# Designing a minibinder for a helical face of inhibitor of growth family member 5a

The binder covers a long, helical surface of its target, inhibitor of growth family, member 5a. Along this surface, nonpolar patches of leucine, isoleucine, valine and aromatic side chains are interspersed with polar and charged residues. The binder has 69 residues and lays two helices against it. All structures and binding outcomes described here come from computational prediction, not from measurement.

Target sequence: MATAIYLEHYLDSIENLPCELQRNFTLMRELDNRAEEKKCEIDKLAEEYIKNVRNLAPDQRVEHLQKIQNGFSKCKEYSDDKVQLLAMQTYEMVSNRLAIFRKIVLLSTITEFFFFSKYNFLYFILGSKILK

Starting binder sequence: NSLIESIIEEMVADMVAEEAQKKRIVKAVLEAADSDDDDDGAVELAKRMIKQFRENYERSERRYARLLQ

A model of the two together, with the target as the first chain:
């Protein structure tokens, strides 16, 4: 009865996994798009700088080179964001499933008082941290 | 997990190296100006530095590719 409802929530959690994975890969695809747009912008800036560097004073040369470096650093930030998303996605999905399974096992011997409304609400709040 | 730890260590090392590279840009440009170089030296410096910046980014992408495996 209470255990069967926890099992149903576990099975529902497994059903939702493809959606969560798809959403996270969509975010990673967006980061790839941003990096490609920035890379194209920087390539143009680099080509223009090389064409005109002979006409620039040393302080202007430093400014332009640092601007180009900052551009590639931004692309690097997008790549590092993808690493963090992938690592966090793997950890959250494993931990979330193990946490739910442990609670089902622990509560299999406990009364179902407050089970139906409050535990569902807590699991929903935990799931909402994935809403980006 | 030694792969994730290795990747994090590489990311930190790249951040430190990037800050040092900012100082090298200033030094390299000022040294070129002081030597009364021809303008071809400035073009070659620009090409070399931009190549280094691109390689730093590409190294970060290779780290992401390793994690996907």
């Amino acid at each position: 009865m209470a255990t069967a409802i926890y099992l149903e929530h576990y099975l529902d959690s497994i059903e939702n996994l493809p959606c969560e994975l798809q959403r996270n890969f969509t975010l990673m695809r967006e980061l790839d798009n941003r990096a490609e747009e920035k890379k194209c912008e920087i390539d143009k800036l680099a080509e223009e700088y090389i064409k005109n560097v002979r006409n620039l004073a040393p302080d202007q040369r430093v400014e332009h080179l640092q601007k180009i470096q900052n551009g590639f650093s931004k692309c690097k930030e997008y790549s590092d964001d993808k690493v963090q998303l992938l690592a966090m996605q793997t950890y959250e999905m494993v931990s979330n499933r193990l946490a739910i399974f442990r609670k089902i096992v622990l509560l299999s011997t406990i009364t179902e008082f407050f089970f139906f409304s409050k535990y569902n609400f807590l699991y929903f709040i935990l799931g909402s941290k994935i809403l980006k | 997990n030694s792969l994730i730890e290795s990747i994090i260590e590489e990311m930190v090392a790249d951040m430190v190296a990037e800050e040092a590279q900012k100082k090298r840009i200033v030094k390299a440009v000022l040294e070129a100006a002081d030597s009364d170089d021809d303008d071809d030296g400035a073009v070659e410096l620009a090409k070399r530095m931009i190549k280094q910046f691109r390689e730093n980014y590409e190294r970060s992408e290779r780290r992401y590719a390793r994690l996907l495996q």

Each design is built from the best design so far and compared with it. Edits are always in the binder, and they carry forward only when the design is predicted to improve.

## The first helix and the central nonpolar patch

What happens with isoleucine in place of Asp14, in the first helix?

The edit is predicted to be strongly deleterious. Asp14 only grazes target Lys76, yet with isoleucine the binder cannot be placed reliably on the target. A negative charge near that lysine may help, but so faint a contact does not explain the size of the effect.

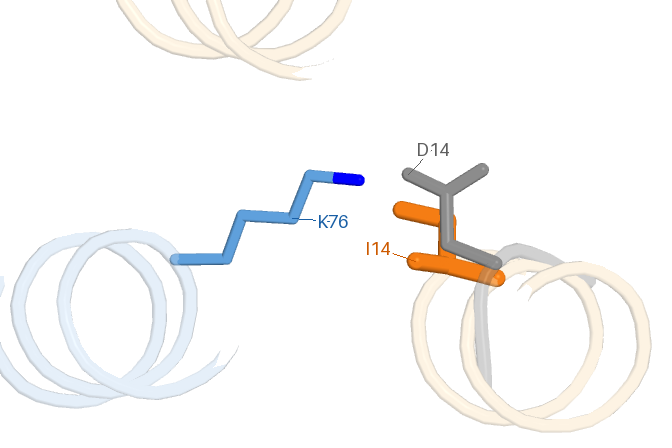
Isoleucine in place of Asp14 near target Lys76, with the old side chain in gray, the new one in orange and the target residue in blue. Each close-up shows one of several predicted models, with close polar atoms joined by dashes; some don't hold up in repeat predictions, and the text doesn't count them.

How does the binder fare with histidine in place of Asp14 and leucine in place of Ala33?

This pair is also predicted to be strongly deleterious, and no dependable binding arrangement emerges. Ala33, in the first helix, originally rests against target Pro58, where leucine may be too bulky. Both designs so far remove Asp14, however, so losing the aspartate could be enough.

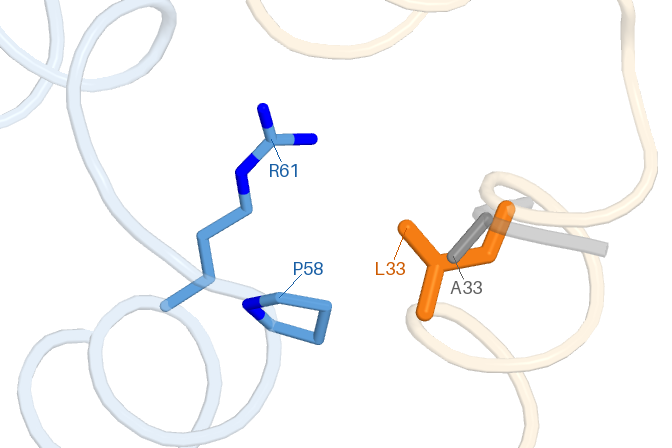
Leucine in place of Ala33, with target Pro58 and Arg61.

What about proline in place of Met15, together with leucine in place of Phe53 in the second helix?

The predicted effect is strongly deleterious. Phe53 lies against target Leu65, Ile68, Gln69 and Phe72, while leucine reaches only Gln69 and Phe72. Position 15 loses its glancing contact with target Lys76. Leucine may underfill the patch, and proline, which lacks a backbone amide hydrogen, may distort the first helix.

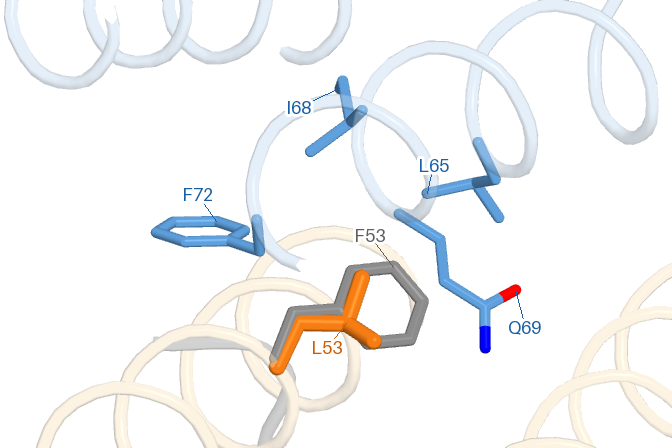
Leucine in place of Phe53, with target Leu65, Ile68, Gln69 and Phe72.

What follows from valine in place of Ile25 and tyrosine in place of Phe53?

Together they are predicted to be neutral, and the starting design stays. Val25, in the first helix, keeps target Leu65 but lets go of Gln66 and Gln69. Tyr53 holds target Ile68, Gln69 and Phe72, giving up Leu65. Unlike leucine, it preserves the Ile68 contact, which suggests that a six-membered aromatic ring fits this patch.

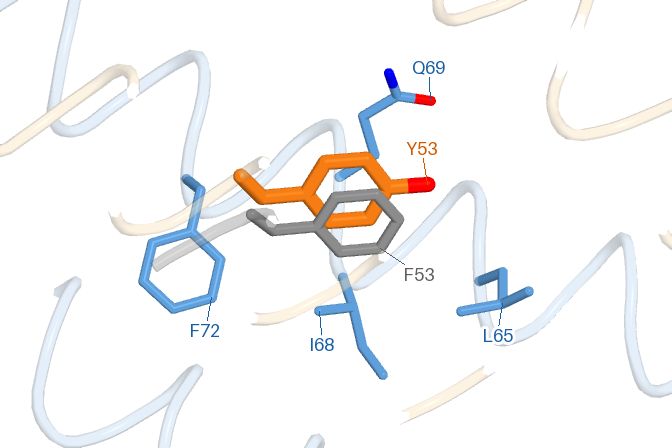
Tyrosine in place of Phe53, with target Leu65, Ile68, Gln69 and Phe72.

## Along the paired helices toward the C-terminus

What does alanine in place of Ser60 do in the second helix?

It is predicted to be beneficial, and Ala60 is carried forward. The serine's side-chain hydrogen bonds to target Ser79 and Asp80 disappear, while packing against target Lys76 and the backbone hydrogen bond to Ser79 remain. Alanine favors a helix more than serine does and has no hydroxyl to strip of water, which may outweigh the lost bonds.

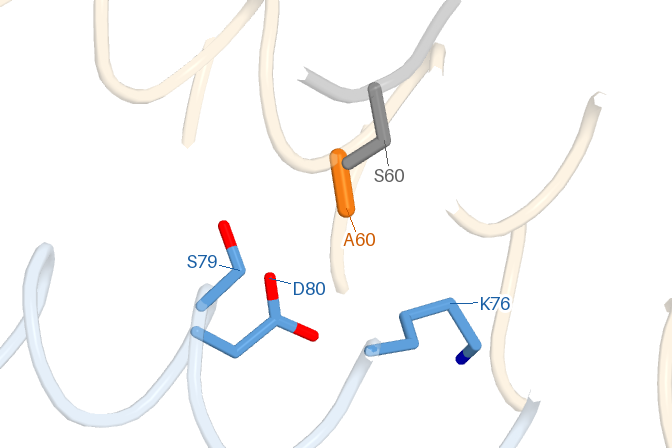
Alanine in place of Ser60, with target Lys76, Ser79 and Asp80.

And aspartate in place of Tyr57, one turn away?

This edit is predicted to be strongly deleterious. Tyr57 lies against target Cys75, and without it the binder has no well-defined placement. A short, charged aspartate probably cannot cover the surface that the broad ring does.

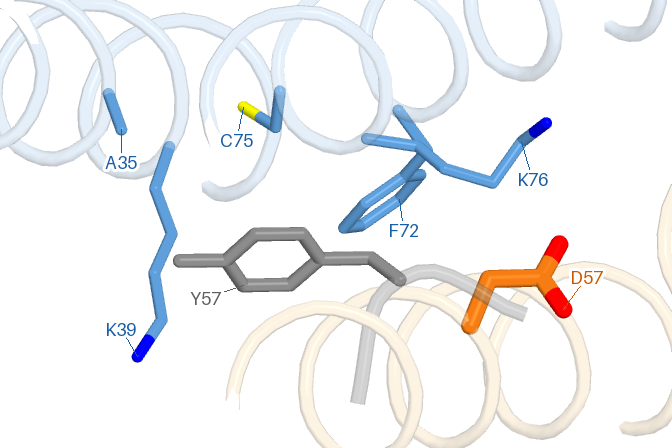
Aspartate in place of Tyr57, overlaid on the earlier pose, with target Ala35, Lys39, Phe72, Cys75 and Lys76.

How do leucine in place of Ile25 and valine in place of Leu67 affect the design?

The combination is predicted to be deleterious. Near the C-terminus, Val67 still touches target Val83 and Leu86. Leu25 keeps target Leu65 and Gln66 but loses Gln69, and binder Gln21, Val29 and Phe53 also shed contacts. The earlier valine lost Gln69 too, in a neutral design, so the wider shift in packing may matter more. Neither edit can be singled out.

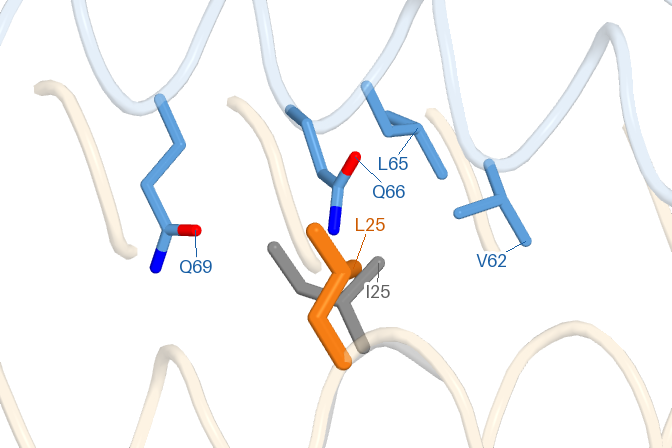
Leucine in place of Ile25, with target Val62, Leu65, Gln66 and Gln69.

What comes of aspartate in place of Asn56 and phenylalanine in place of Tyr64?

These second-helix edits are predicted to be beneficial, and both are kept. Position 56 only brushes target Lys76 before and after, though aspartate adds a complementary charge. Phe64 retains the tyrosine's contacts with target Lys82 and Val83 and adds Met28 and Leu86. Dropping the hydroxyl may let the ring settle into this largely nonpolar patch, but either edit could contribute.

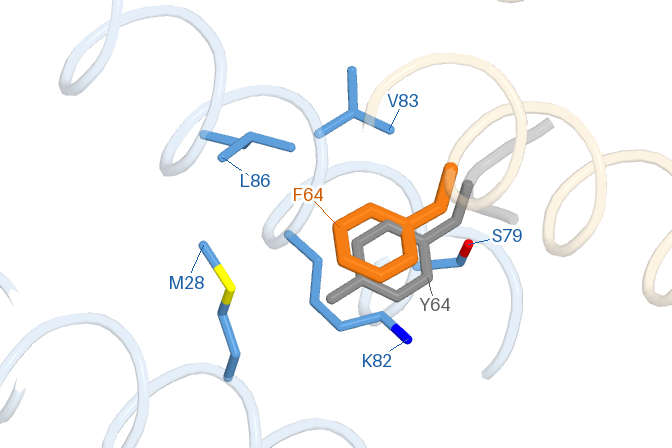
Phenylalanine in place of Tyr64, with target Met28, Ser79, Lys82, Val83 and Leu86.

What is the effect of lysine in place of Phe53?

A strongly deleterious effect is predicted. The ring covers target Ile68, Gln69 and Phe72 in the best design so far, whereas the lysine design yields no trustworthy complex. This lone edit isolates position 53, and suggests that a flexible, charged chain is a poor substitute for aromatic packing.

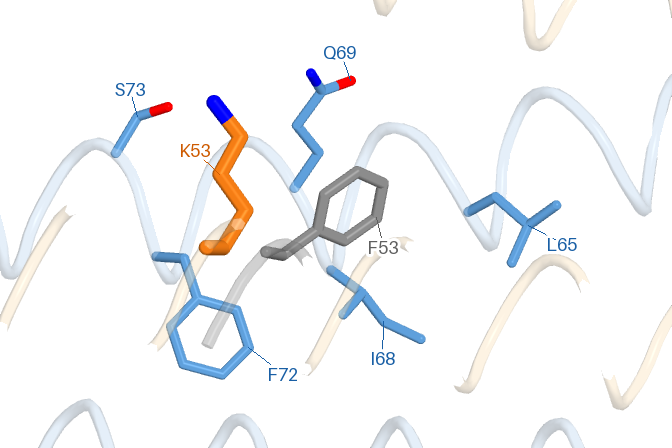
Lysine in place of Phe53, with target Leu65, Ile68, Gln69, Phe72 and Ser73.

## The two ends of the interface

What happens with alanine in place of Asp40 and glutamine in place of Arg63?

The pair is predicted to be strongly deleterious. Toward opposite ends of the second helix, Asp40 forms a salt bridge with target Arg54, and Arg63 with target Asp80. Neither replacement keeps a lasting contact. These charge pairs plausibly hold the helix in register, although their separate contributions are unknown.

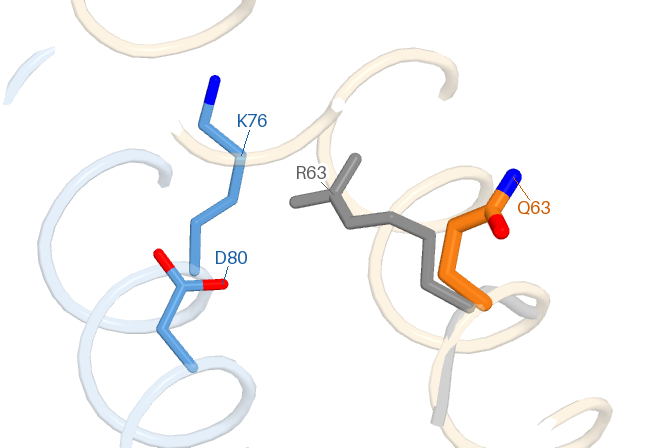
Glutamine in place of Arg63, with target Lys76 and Asp80.

How does glutamine in place of Ala42 fare, early in the second helix?

It is predicted to be deleterious. Glutamine keeps the alanine's contact with target Val53 and adds packing and a hydrogen bond with target Arg61. The contacts do not explain the result, a reminder that an added hydrogen bond need not improve a design.

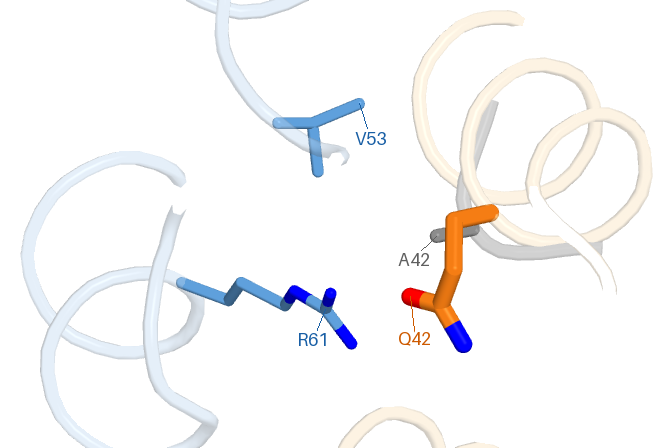
Glutamine in place of Ala42, with target Val53 and Arg61.

What about glutamine in place of Asn1, in the N-terminal loop?

This edit, too, is predicted to be deleterious. Asn1 has no consistent partner, while Gln1 just grazes target Val94, and binder Leu67 gains contact with target Ala87. These small differences offer no clear cause.

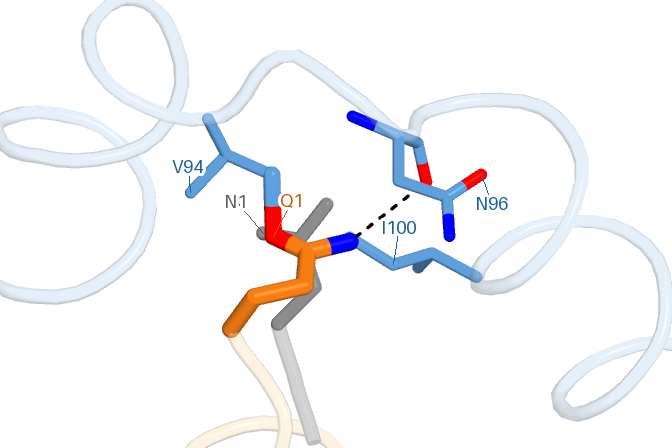
Glutamine in place of Asn1, with the old binder overlaid on the new pose and target Val94, Asn96 and Ile100 drawn.

## The contact face and its margins

What follows from aspartate in place of Val29 and histidine in place of Phe53?

The edits are predicted to be strongly deleterious, leaving the binder's position uncertain. Val29, in the first helix, ordinarily nestles against target Pro58, Arg61 and Val62, while Phe53 covers the central patch. Both replacements put polar groups where nonpolar side chains sat, and either could be responsible.

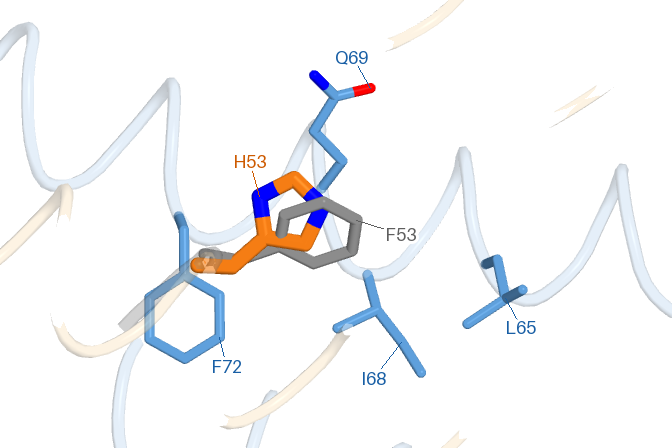
Histidine in place of Phe53, overlaid on the earlier pose, with target Leu65, Ile68, Gln69 and Phe72.

What does glutamate in place of Ser6 do, early in the first helix?

It is predicted to be neutral and is not kept. Neither side chain makes sustained contact with the target, which probably explains why the added charge is tolerated.

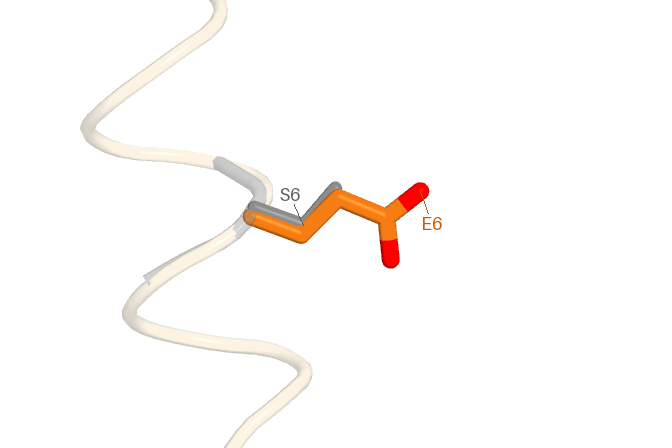
Glutamate in place of Ser6, with the old binder overlaid on the new pose and no target residue close enough to draw.

How does the design respond to lysine in place of both Met15 and Glu19?

The predicted effect is beneficial, and both lysines join the best design so far. Neither position holds a steady target contact before or after, but binder Lys22, further along the first helix, gains a hydrogen bond to target Gln69. The benefit may be indirect, through altered charge along the helix, and cannot be assigned to either lysine alone.

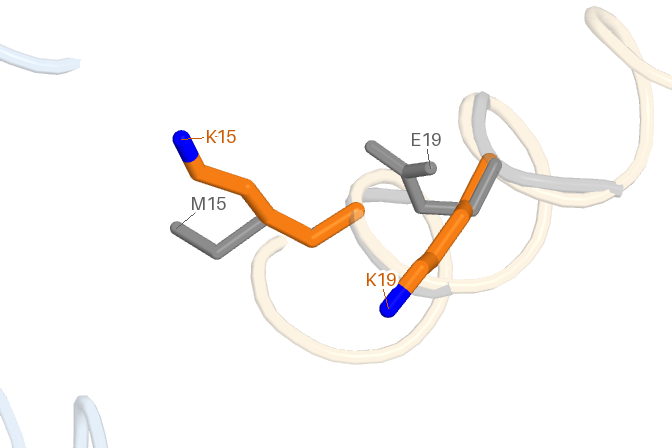
Lysine in place of Met15 and Glu19, with the old binder overlaid on the new pose and no target residue close enough to draw.

What comes of arginine in place of Met11 and tyrosine in place of Phe64?

Together they are predicted to be deleterious. Met11, in the first helix, rests on target Asp80 and Val83. Arginine reaches target Lys76 and forms a salt bridge with Asp80, but abandons Val83. Tyr64 keeps target Val83, touches Ser79 and hydrogen bonds to Asp80, while losing Met28, Lys82 and Leu86. The new polar interactions apparently do not repay the lost nonpolar packing.

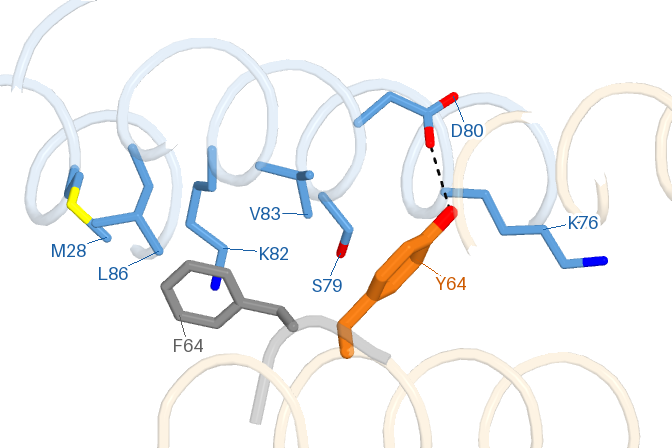
Tyrosine in place of Phe64, with target Met28, Lys76, Ser79, Asp80, Lys82, Val83 and Leu86.

## The middle of the second helix

What is the effect of alanine in place of Val12 and phenylalanine in place of Arg54?

A strongly deleterious outcome is predicted, with no reliable bound arrangement. Val12, in the first helix, has no regular target partner, whereas binder Arg54 forms a salt bridge with target Asp43 and leans on target Phe72. Phenylalanine cannot supply that charge pairing, a plausible cause, although Val12 might also support the binder's own fold.

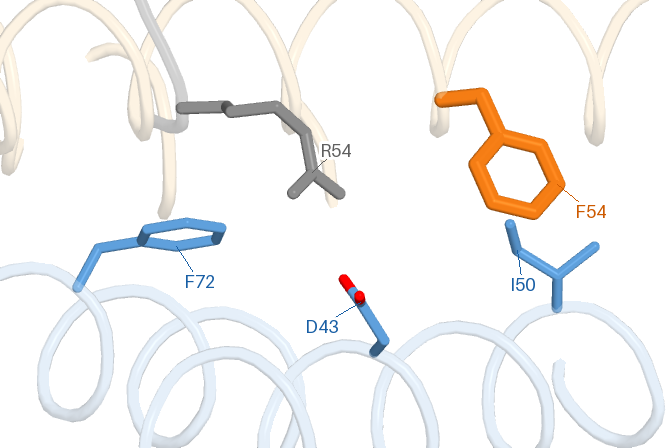
Phenylalanine in place of binder Arg54, overlaid on the earlier pose, with target Asp43, Ile50 and Phe72.

And serine in place of Ile50, with isoleucine in place of Arg54?

This pair is likewise predicted to be strongly deleterious, and the complex is again poorly defined. Binder Ile50 normally fits against target Ala46, Ile50 and Ile68, a nonpolar cluster that small, polar serine is unlikely to fill. Both designs that replace binder Arg54 remove the charge facing target Asp43, but neither tests that loss alone.

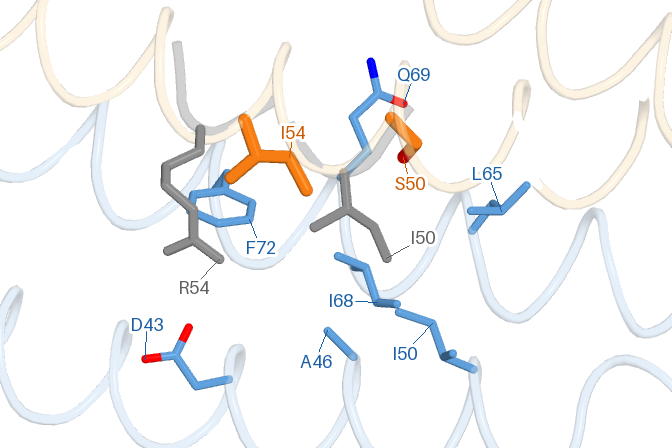
Serine in place of binder Ile50 and isoleucine in place of binder Arg54, overlaid on the earlier pose, with target residues including Asp43, Ala46, Ile50, Ile68 and Phe72.

## The start of each helix

What happens with tryptophan in place of Ile4 and alanine in place of Gly41?

The combination is predicted to be beneficial, and both edits are kept. Ile4 makes no lasting target contact, but the larger tryptophan reaches target Leu86 and Ala87. Position 41 stays clear of the target, while neighboring binder Ala42 gains contact with target Arg61. Broader nonpolar coverage and a steadier second helix could each contribute.

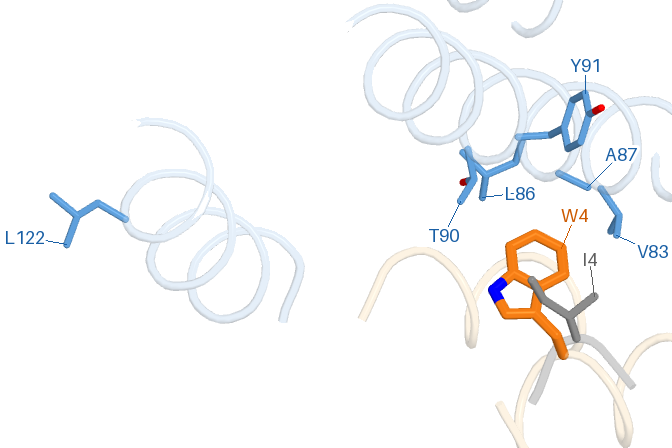
Tryptophan in place of Ile4, with target Val83, Leu86, Ala87, Thr90, Tyr91 and Leu122.

## The interface as a whole

This last design is the best overall and is predicted to be a large improvement on the start. It carries Trp4, Lys15, Lys19, Ala41, Asp56, Ala60 and Phe64.

Final binder sequence: NSLWESIIEEMVADKVAEKAQKKRIVKAVLEAADSDDDDDAAVELAKRMIKQFREDYERAERRFARLLQ

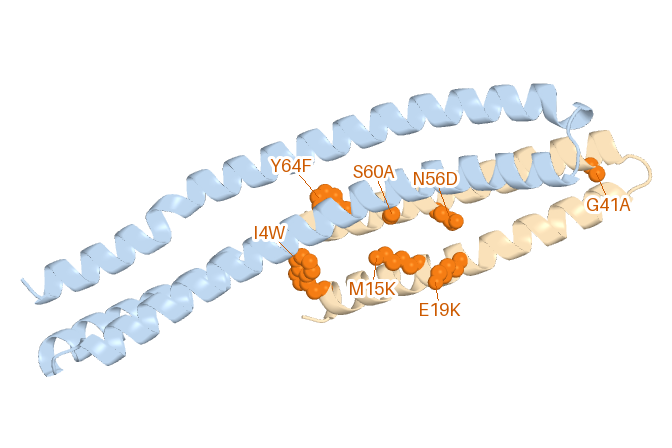
The final complex, with the target in pale blue, the binder in pale orange and the side chains that differ from the start as orange spheres.

The predictions favor a binder with a long nonpolar and aromatic contact face. At its center, position 53 suits phenylalanine, or perhaps tyrosine, against target Ile68 and Phe72. Binder Ile50 and Tyr57 flank it, and binder Ile25 and Val29 add packing from the first helix. Around target Val83 and Leu86, the favored design presents Trp4, Met11, Phe64 and Leu67.

Around that face, the predictions favor keeping complementary charges: binder Asp40 with target Arg54, binder Arg54 with target Asp43, and binder Arg63 with target Asp80. They also favor aspartate at binder positions 14 and 56, alanine at 41, 42 and 60, and lysine at 15 and 19, although many of these preferences rest on paired edits. They disfavor replacing the central aromatic rings with charged side chains, removing the existing salt bridges, and trading nonpolar packing for extra polar contacts.